# A nanobody against an HPt domain-containing protein from Planktothricoides

The target is an HPt domain-containing protein from Planktothricoides, possibly a single domain of it: MINPHRWAEISGGDKAFEIKLLAIYLEQTEGYLADLKKGLINYYAVLVAKLAHQIKGASANVGIEDIAEIARSLQANAKSHHIKVADGLIGELNQLNSLLQQLKNYVADLKLRNGSSAEYREHLGKISRWQTT

The starting nanobody, numbered sequentially rather than by an antibody scheme: QVQLVESGGGLVQAGGSLRLSCAASGSISRIYLYGWYRQAPGKQRELVAAIWSDDEKNYADSVKGRFTISRDNAKNTVYLQMNSLKPGDTAVYYCNLFPDADGVLVFYWGQGTQVTVSS

The predicted pose of the binder on its target:
Amino acid sequence: MINPHRWAEISGGDKAFEIKLLAIYLEQTEGYLADLKKGLINYYAVLVAKLAHQIKGASANVGIEDIAEIARSLQANAKSHHIKVADGLIGELNQLNSLLQQLKNYVADLKLRNGSSAEYREHLGKISRWQTT
Amino acid sequence: QVQLVESGGGLVQAGGSLRLSCAASGSISRIYLYGWYRQAPGKQRELVAAIWSDDEKNYADSVKGRFTISRDNAKNTVYLQMNSLKPGDTAVYYCNLFPDADGVLVFYWGQGTQVTVSS
């Protein structure tokens, strides 16, 4: 799903950096996907291709190669086919939705591991008193 | 699109200071992240410092306490103040930004500016 070499280069291995970047990516990409679904329902092939291009570009830049590849295929298919009869477009849309959900779950887990540590340390500080031990 | 212009690099003796600037121009509606990266000869490019739209900052351990990242949103410009420079800081320094440019969420990279720290 995520290219580990590209990701380490971008983030320097900083987990807080990674979480913030993924949150921005997910928010924008979910928005694009919702609009892409509307474009498919309304048979608006130009919009579908444009939104697929946006998802592809964002995904490739942050190293989410699986989503980028499906978005690339979706863009090409929307340009080449009459959108009304493209069952493959619906299949690719479902794949994108599934991968975005997997990535959301990954980010939620990453937040729990890092957020729980931070929340725990802050809580111990409020009890005052590391220094009483 | 977006263009990035770095400036402020040069030759400096160890213990000296330099201030790098990177100005962004073009069609930019929002910037989520500015970053400074560096690449020394024969090494991989590494993150040096980053500043987010909410003013949260990230620093590489090797530069903490010596380098300060800052930004001027009105000018779409990011700065890197580099103090107490060491020969190991010698590298090409690249700025980048992560904007929401016309509905495409991408990183833009500068061409780089050379920083050379002599002993």

All structures and changes in binding described here are computational predictions, not laboratory measurements.

## The hydrophobic side chains of CDR3

The first variant, L105I in the nanobody's CDR3, is disfavored by the calculation. Leu105 lies against the target's Ile24 and Gln28. Isoleucine keeps the Gln28 contact, reaches target Ala58 and makes a backbone hydrogen bond to target Asn61, but lets go of Ile24. Since the two side chains are isomers, shape is the likely cause: branching closer to the backbone seems to suit this site less well.

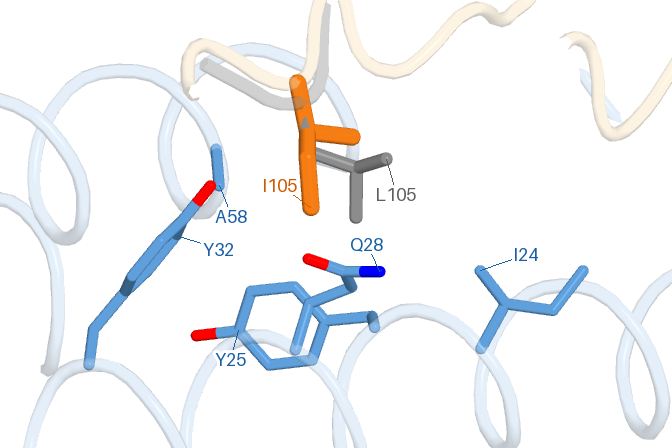
L105I, with the old side chain in gray, the new one in orange, and target residues including Ile24, Gln28 and Ala58 in blue. Throughout, dashed lines are the polar contacts of just the one model drawn; a bond that most other predictions lack is treated as absent in the text.

The calculation also disfavors F107S. The nanobody's Phe107 covers target Ile10 and Leu21, whereas serine only grazes target Asn61. Nearby, binder Leu105 trades target Gln28 for Tyr25. A small polar side chain probably leaves uncovered a hydrophobic patch that the ring buries.

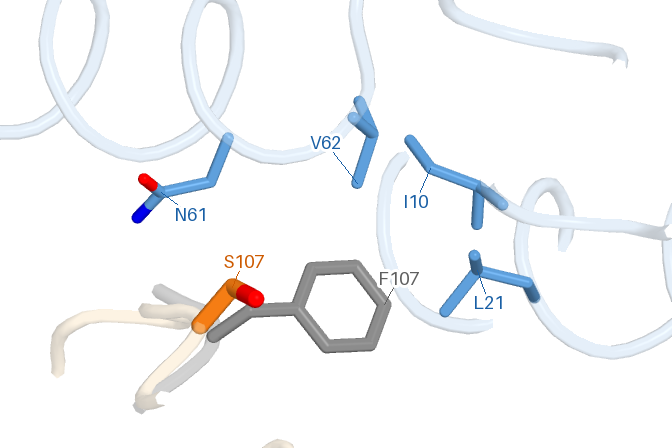
F107S beside target Ile10, Leu21, Asn61 and Val62.

## CDR2 and CDR3 along the target's helices

A variant combining A50L, D54T and D100E is strongly disfavored. In the starting design, still the current lead, Ala50 sits against target Phe17, Asp54 forms a salt bridge with target Lys20, and Asp100 brushes the target's Gln28 and Tyr32. The variant cannot be placed reliably on the target, so its contacts are unknown. Crowding at Phe17 and loss of the charge pair are both plausible causes.

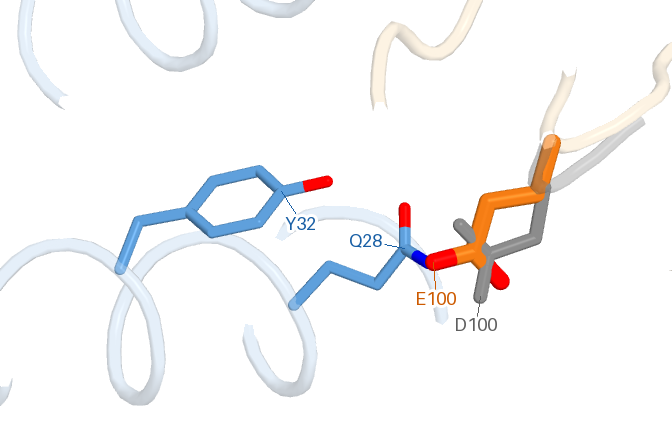
D100E near the target's Gln28 and Tyr32.

D54H, V104Y and F107R together are heavily disfavored as well, and yield no dependable binding geometry. They replace the acidic partner of target Lys20, enlarge the valine that rests on target Gln54, and put a charge where a phenyl ring meets target Ile10 and Leu21. Burying arginine there would be costly, although its effect cannot be separated from the other two.

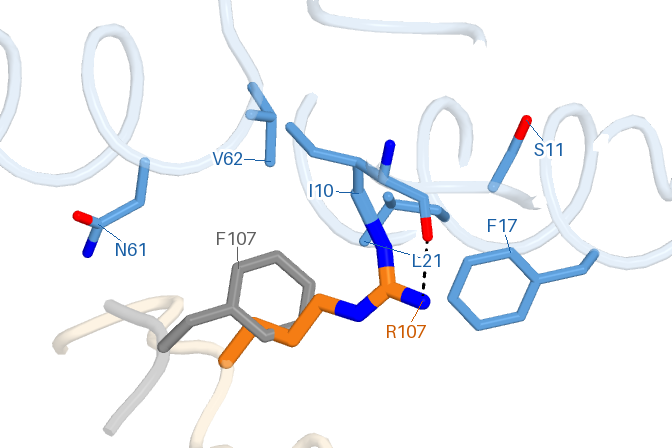
F107R among target residues including Ile10, Phe17 and Leu21.

The calculation strongly disfavors the combination of W52G, N58E and L105P. In the current lead, Trp52 spans target Phe17, Lys20, Leu21 and Ile24, while Asn58 touches target Phe17 and hydrogen-bonds to Asp14. No trustworthy complex emerges for the variant, so only general chemistry offers reasons. Glycine removes a broad surface, glutamate may repel Asp14, and proline may distort the loop where binder Leu105 meets target Ile24 and Gln28.

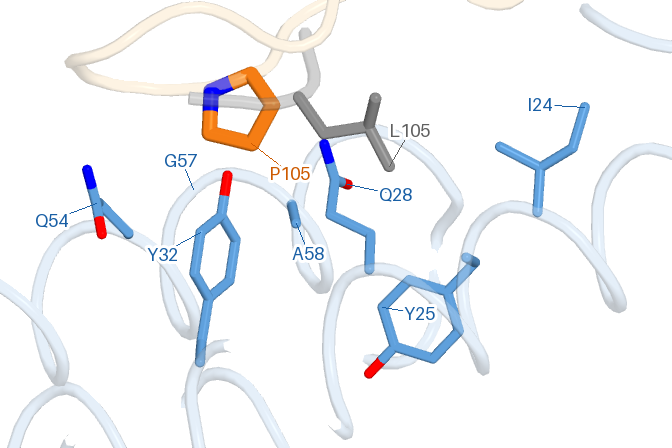
L105P with target residues including Ile24, Tyr25 and Gln28.

## The CDR3 tip and the interface rim

The pair D102G and V104I is favored by the calculation and becomes the current lead. Binder position 102 only skims target Gln54 before and after, but Ile104 keeps valine's contact with Gln54 and extends to Gly57. In addition, binder Glu56 settles against target Lys20, and binder Leu105 against target Tyr25. The extra carbon may improve packing, or glycine may let the loop relax; the variant does not distinguish between these.

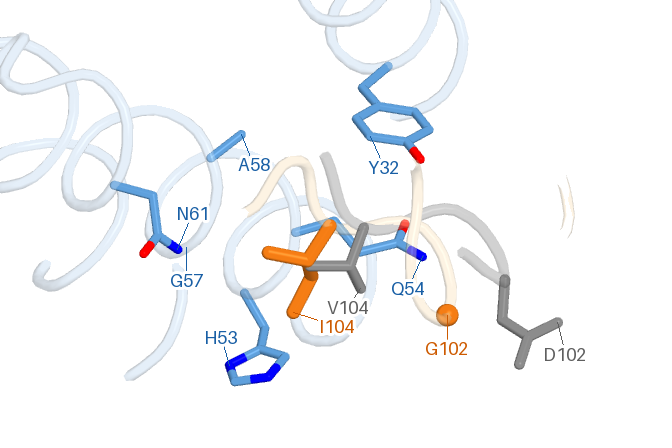
V104I and D102G with target residues including Gln54 and Gly57.

Adding L33M, E56D and V106R is favored too, and all three are carried forward. Each binder position keeps its target partner: Met33 lies on Phe17, Asp56 retains the packing and salt bridge with Lys20, and Arg106 rests on Asn61. The new packing appears elsewhere, between binder Asn58 and target Asp14 and between binder Phe98 and target Ile24. This suggests a subtly closer fit that cannot be assigned to one mutation.

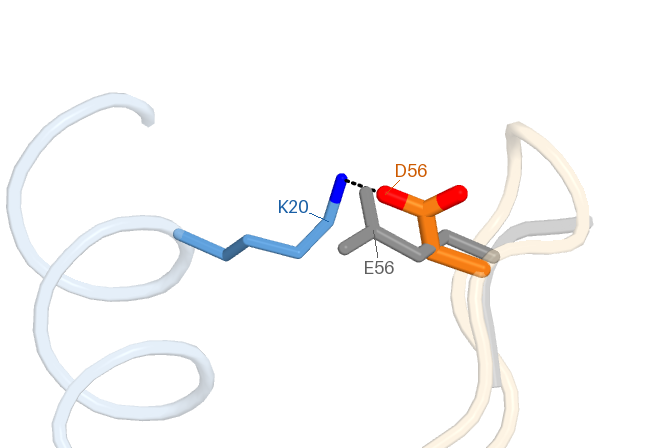
E56D beside target Lys20.

## Loop positions behind the contact surface

S53D, alone in CDR2, is strongly disfavored by the calculation. Neither serine nor aspartate touches the target consistently, yet in CDR3 Phe98 loses target Val62, and Ile104 loses target Gln54 and Gly57. Local contacts do not explain this. One possibility is that another negative charge beside binder Asp54 and Asp56 disturbs the loop and shifts how the nanobody sits.

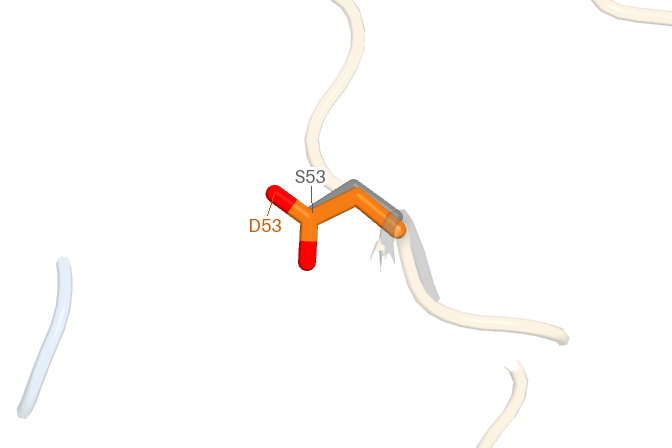
S53D, with no target residue close enough to be drawn.

P99V, in CDR3, is favored and joins the current lead. This position also has no lasting target contact in either form, and the only contact change is that binder Arg106 draws away from target Asn61. The contacts leave the gain unexplained, though releasing proline's backbone constraint may help the loop.

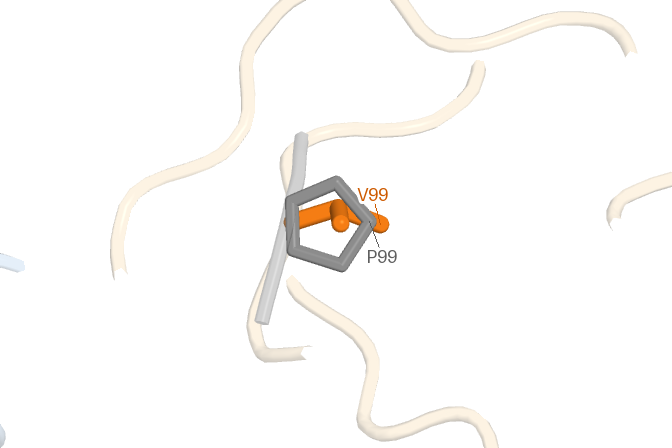
P99V, with no target residue near enough to appear.

## Aromatic and aliphatic side chains around target Ile24

Y32G, D54N and L105F, made together, are strongly disfavored. In the current lead, the nanobody's Tyr32 lies on target Ile24 and its Asp54 pairs with target Lys20. Its Leu105 now nestles among target Ile24, Tyr25, Gln28 and Ala58, with a backbone hydrogen bond to Asn61. The variant has no reliable modelled position. Lost packing, a lost charge and an oversized ring could each contribute.

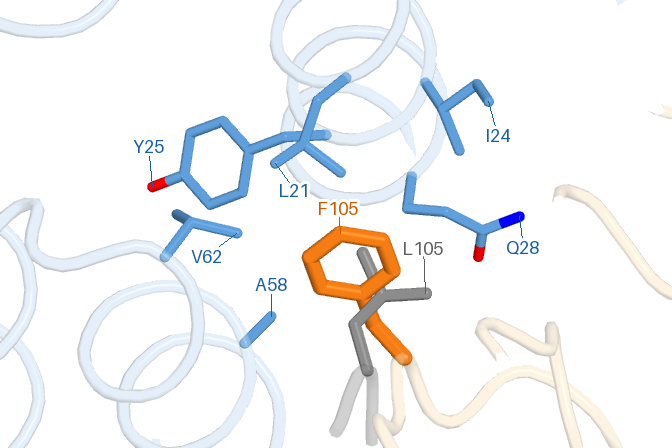
L105F among target residues including Ile24, Tyr25, Gln28 and Ala58.

The calculation is essentially indifferent to Y32R, W52I and R106K, so the current lead stays. Arg32 keeps target Ile24 and adds a salt bridge to target Glu27, and Lys106 lies against target Asn61, but Ile52 retains only Lys20 of tryptophan's target partners. Binder Asp54 loses its salt bridge, and binder Asn58 and Phe98 lose their packing on target Asp14 and Leu21, respectively. Meanwhile, binder Met33 reaches Leu21, and binder Phe107 gains target Trp7 and a backbone hydrogen bond to Asn61. Gains appear to offset losses, so the tryptophan is replaceable at least in this company.

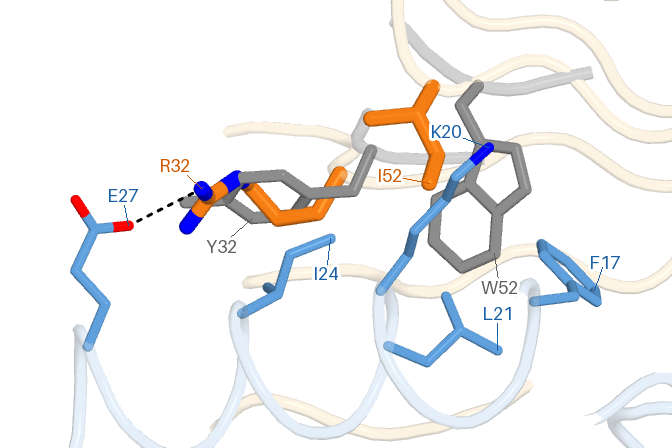
W52I and Y32R with target Phe17, Lys20, Leu21, Ile24 and Glu27.

A variant carrying F98L, G102I and I104W is heavily disfavored. Leu98 holds target Leu21 but gives up Ile24 and Val62, and Ile102 makes no stable contact. Trp104 spreads over target His53, Gln54, Gly57 and Ala58, and binder Gly103 and Phe107 gain backbone hydrogen bonds. However, binder Leu105 loses target Gln28, Ala58 and its bond to Asn61. Broader contact at the loop tip apparently fails to repay the packing lost at positions 98 and 105.

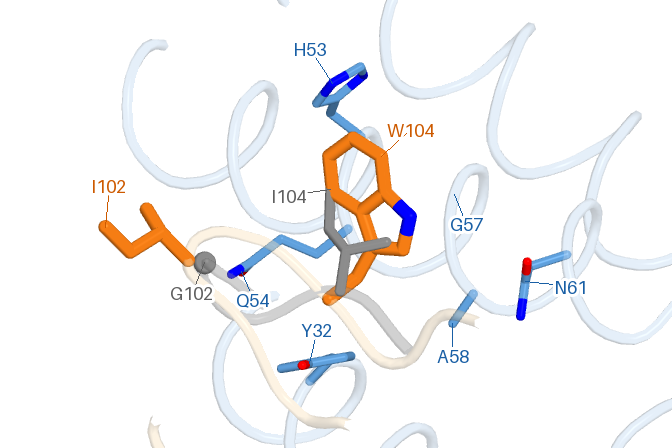
I104W and G102I with target residues including His53, Gln54, Gly57 and Ala58.

L105W by itself is strongly disfavored by the calculation. Tryptophan keeps all of leucine's contacts and adds target Val62, while binder Gly103 gains a backbone hydrogen bond to target Gln54. The cost shows among its neighbors: binder Phe98 loses Val62, Ile104 loses Gln54, and Asp100 loses a hydrogen bond to target Gln28. The large ring seems to make room by displacing the rest of CDR3.

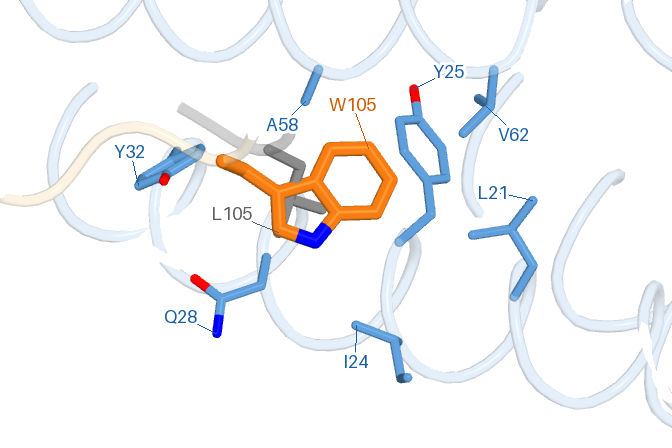
L105W among target residues including Ile24, Tyr25, Gln28 and Val62.

Y32P in CDR1 is neither favored nor disfavored to any clear degree, and is not kept. Proline still touches target Ile24. Binder Arg106 and Phe107 gain contacts with target Asn61, while binder Asn58 loses packing on target Asp14, and binder Leu105 on target Tyr25 and Ala58. An aromatic ring appears unnecessary at binder position 32.

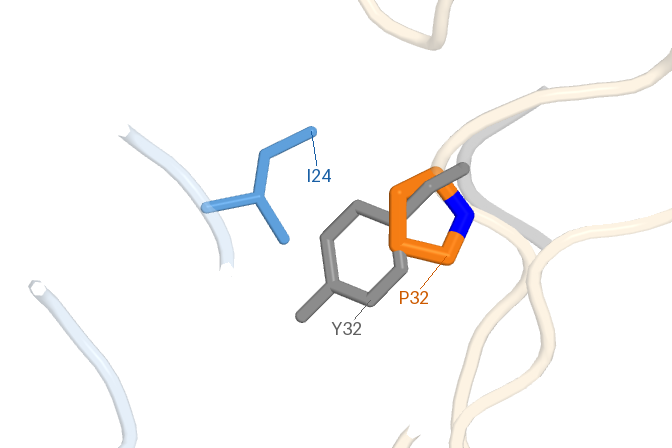
The nanobody's Y32P beside target Ile24.

## CDR3 between target Gln28 and Ile10

The calculation strongly disfavors G102Y with L105T. Tyr102, like glycine, only grazes target Gln54. Thr105 keeps target Gln28 but loses Ile24, Tyr25, Ala58 and the backbone bond to Asn61, although binder Arg106 regains its hold on Asn61. In line with L105I, a short, β-branched side chain probably fills this site poorly, but the loss of glycine may matter too.

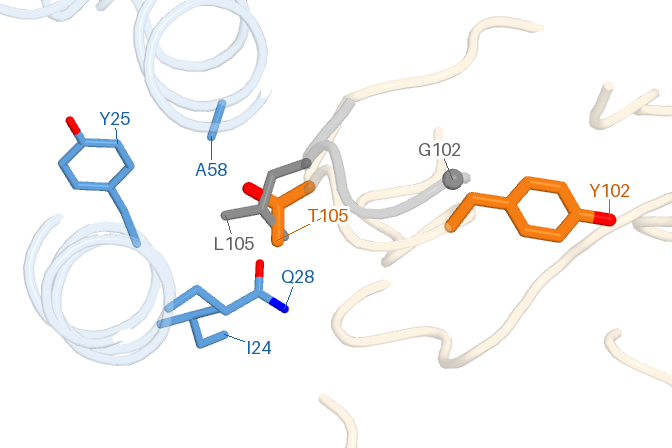
L105T and G102Y with target Ile24, Tyr25, Gln28 and Ala58.

Y32M with F107L is also strongly disfavored, leaving no credible arrangement of the complex. In the current lead, Tyr32 meets target Ile24, and Phe107 covers target Ile10 and Leu21. Because binder position 32 tolerates other replacements and F107S is disfavored alone, the missing phenyl ring is the likelier cause, though it is not isolated here.

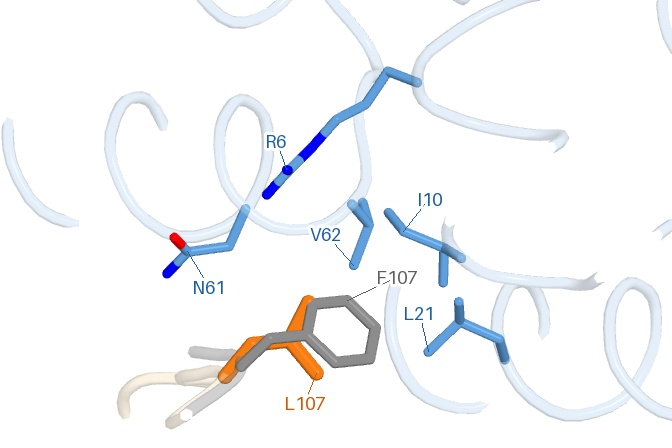
F107L with target residues including Ile10, Leu21 and Val62.

## The assembled interface

The best design carries L33M, E56D, P99V, D102G, V104I and V106R. The calculation strongly favors it over the starting nanobody and predicts its interface with confidence.

Its sequence is: QVQLVESGGGLVQAGGSLRLSCAASGSISRIYMYGWYRQAPGKQRELVAAIWSDDDKNYADSVKGRFTISRDNAKNTVYLQMNSLKPGDTAVYYCNLFVDAGGILRFYWGQGTQVTVSS

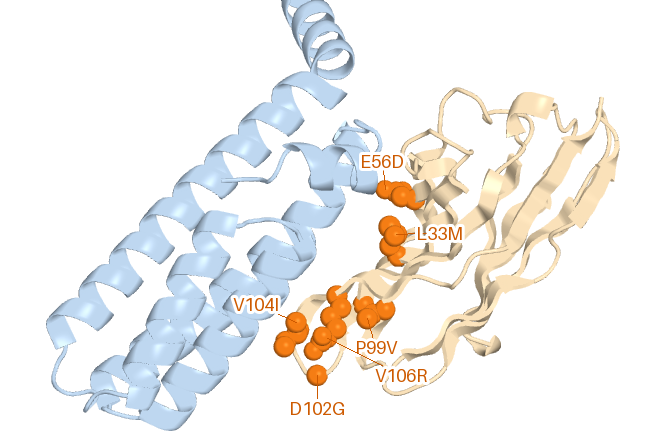
The final complex, with the target in pale blue, the nanobody in pale orange and side chains that differ from the start as orange spheres.

The predictions favor a binder that covers the target's hydrophobic helical surface with side chains of well-matched size. In CDR3, that means phenylalanine at 107 over target Ile10 and Leu21, and leucine at 105 among target Ile24, Tyr25, Gln28 and Ala58. Every variant that replaces either is disfavored. Valine is preferred to proline at binder position 99, while support for Phe98, Gly102 and Ile104 comes only from combined mutations.

Around this core, binder Met33, Leu47, Ala50 and Trp52 surround target Phe17, and binder Tyr37 holds target Ile10. Polar partners complete the modelled interface: binder Asp54 and Asp56 for target Lys20, Arg45 for target Glu9, Asn58 for target Asp14, and Asp100 for target Gln28. Binder position 32 allows some variety, as does 52 when other contacts compensate.

The predictions argue against aspartate at binder position 53, against giving up the ring at 107, and against bulky or β-branched residues at 105. They favor a side chain that fits alongside its neighbors over one that adds contacts at their expense.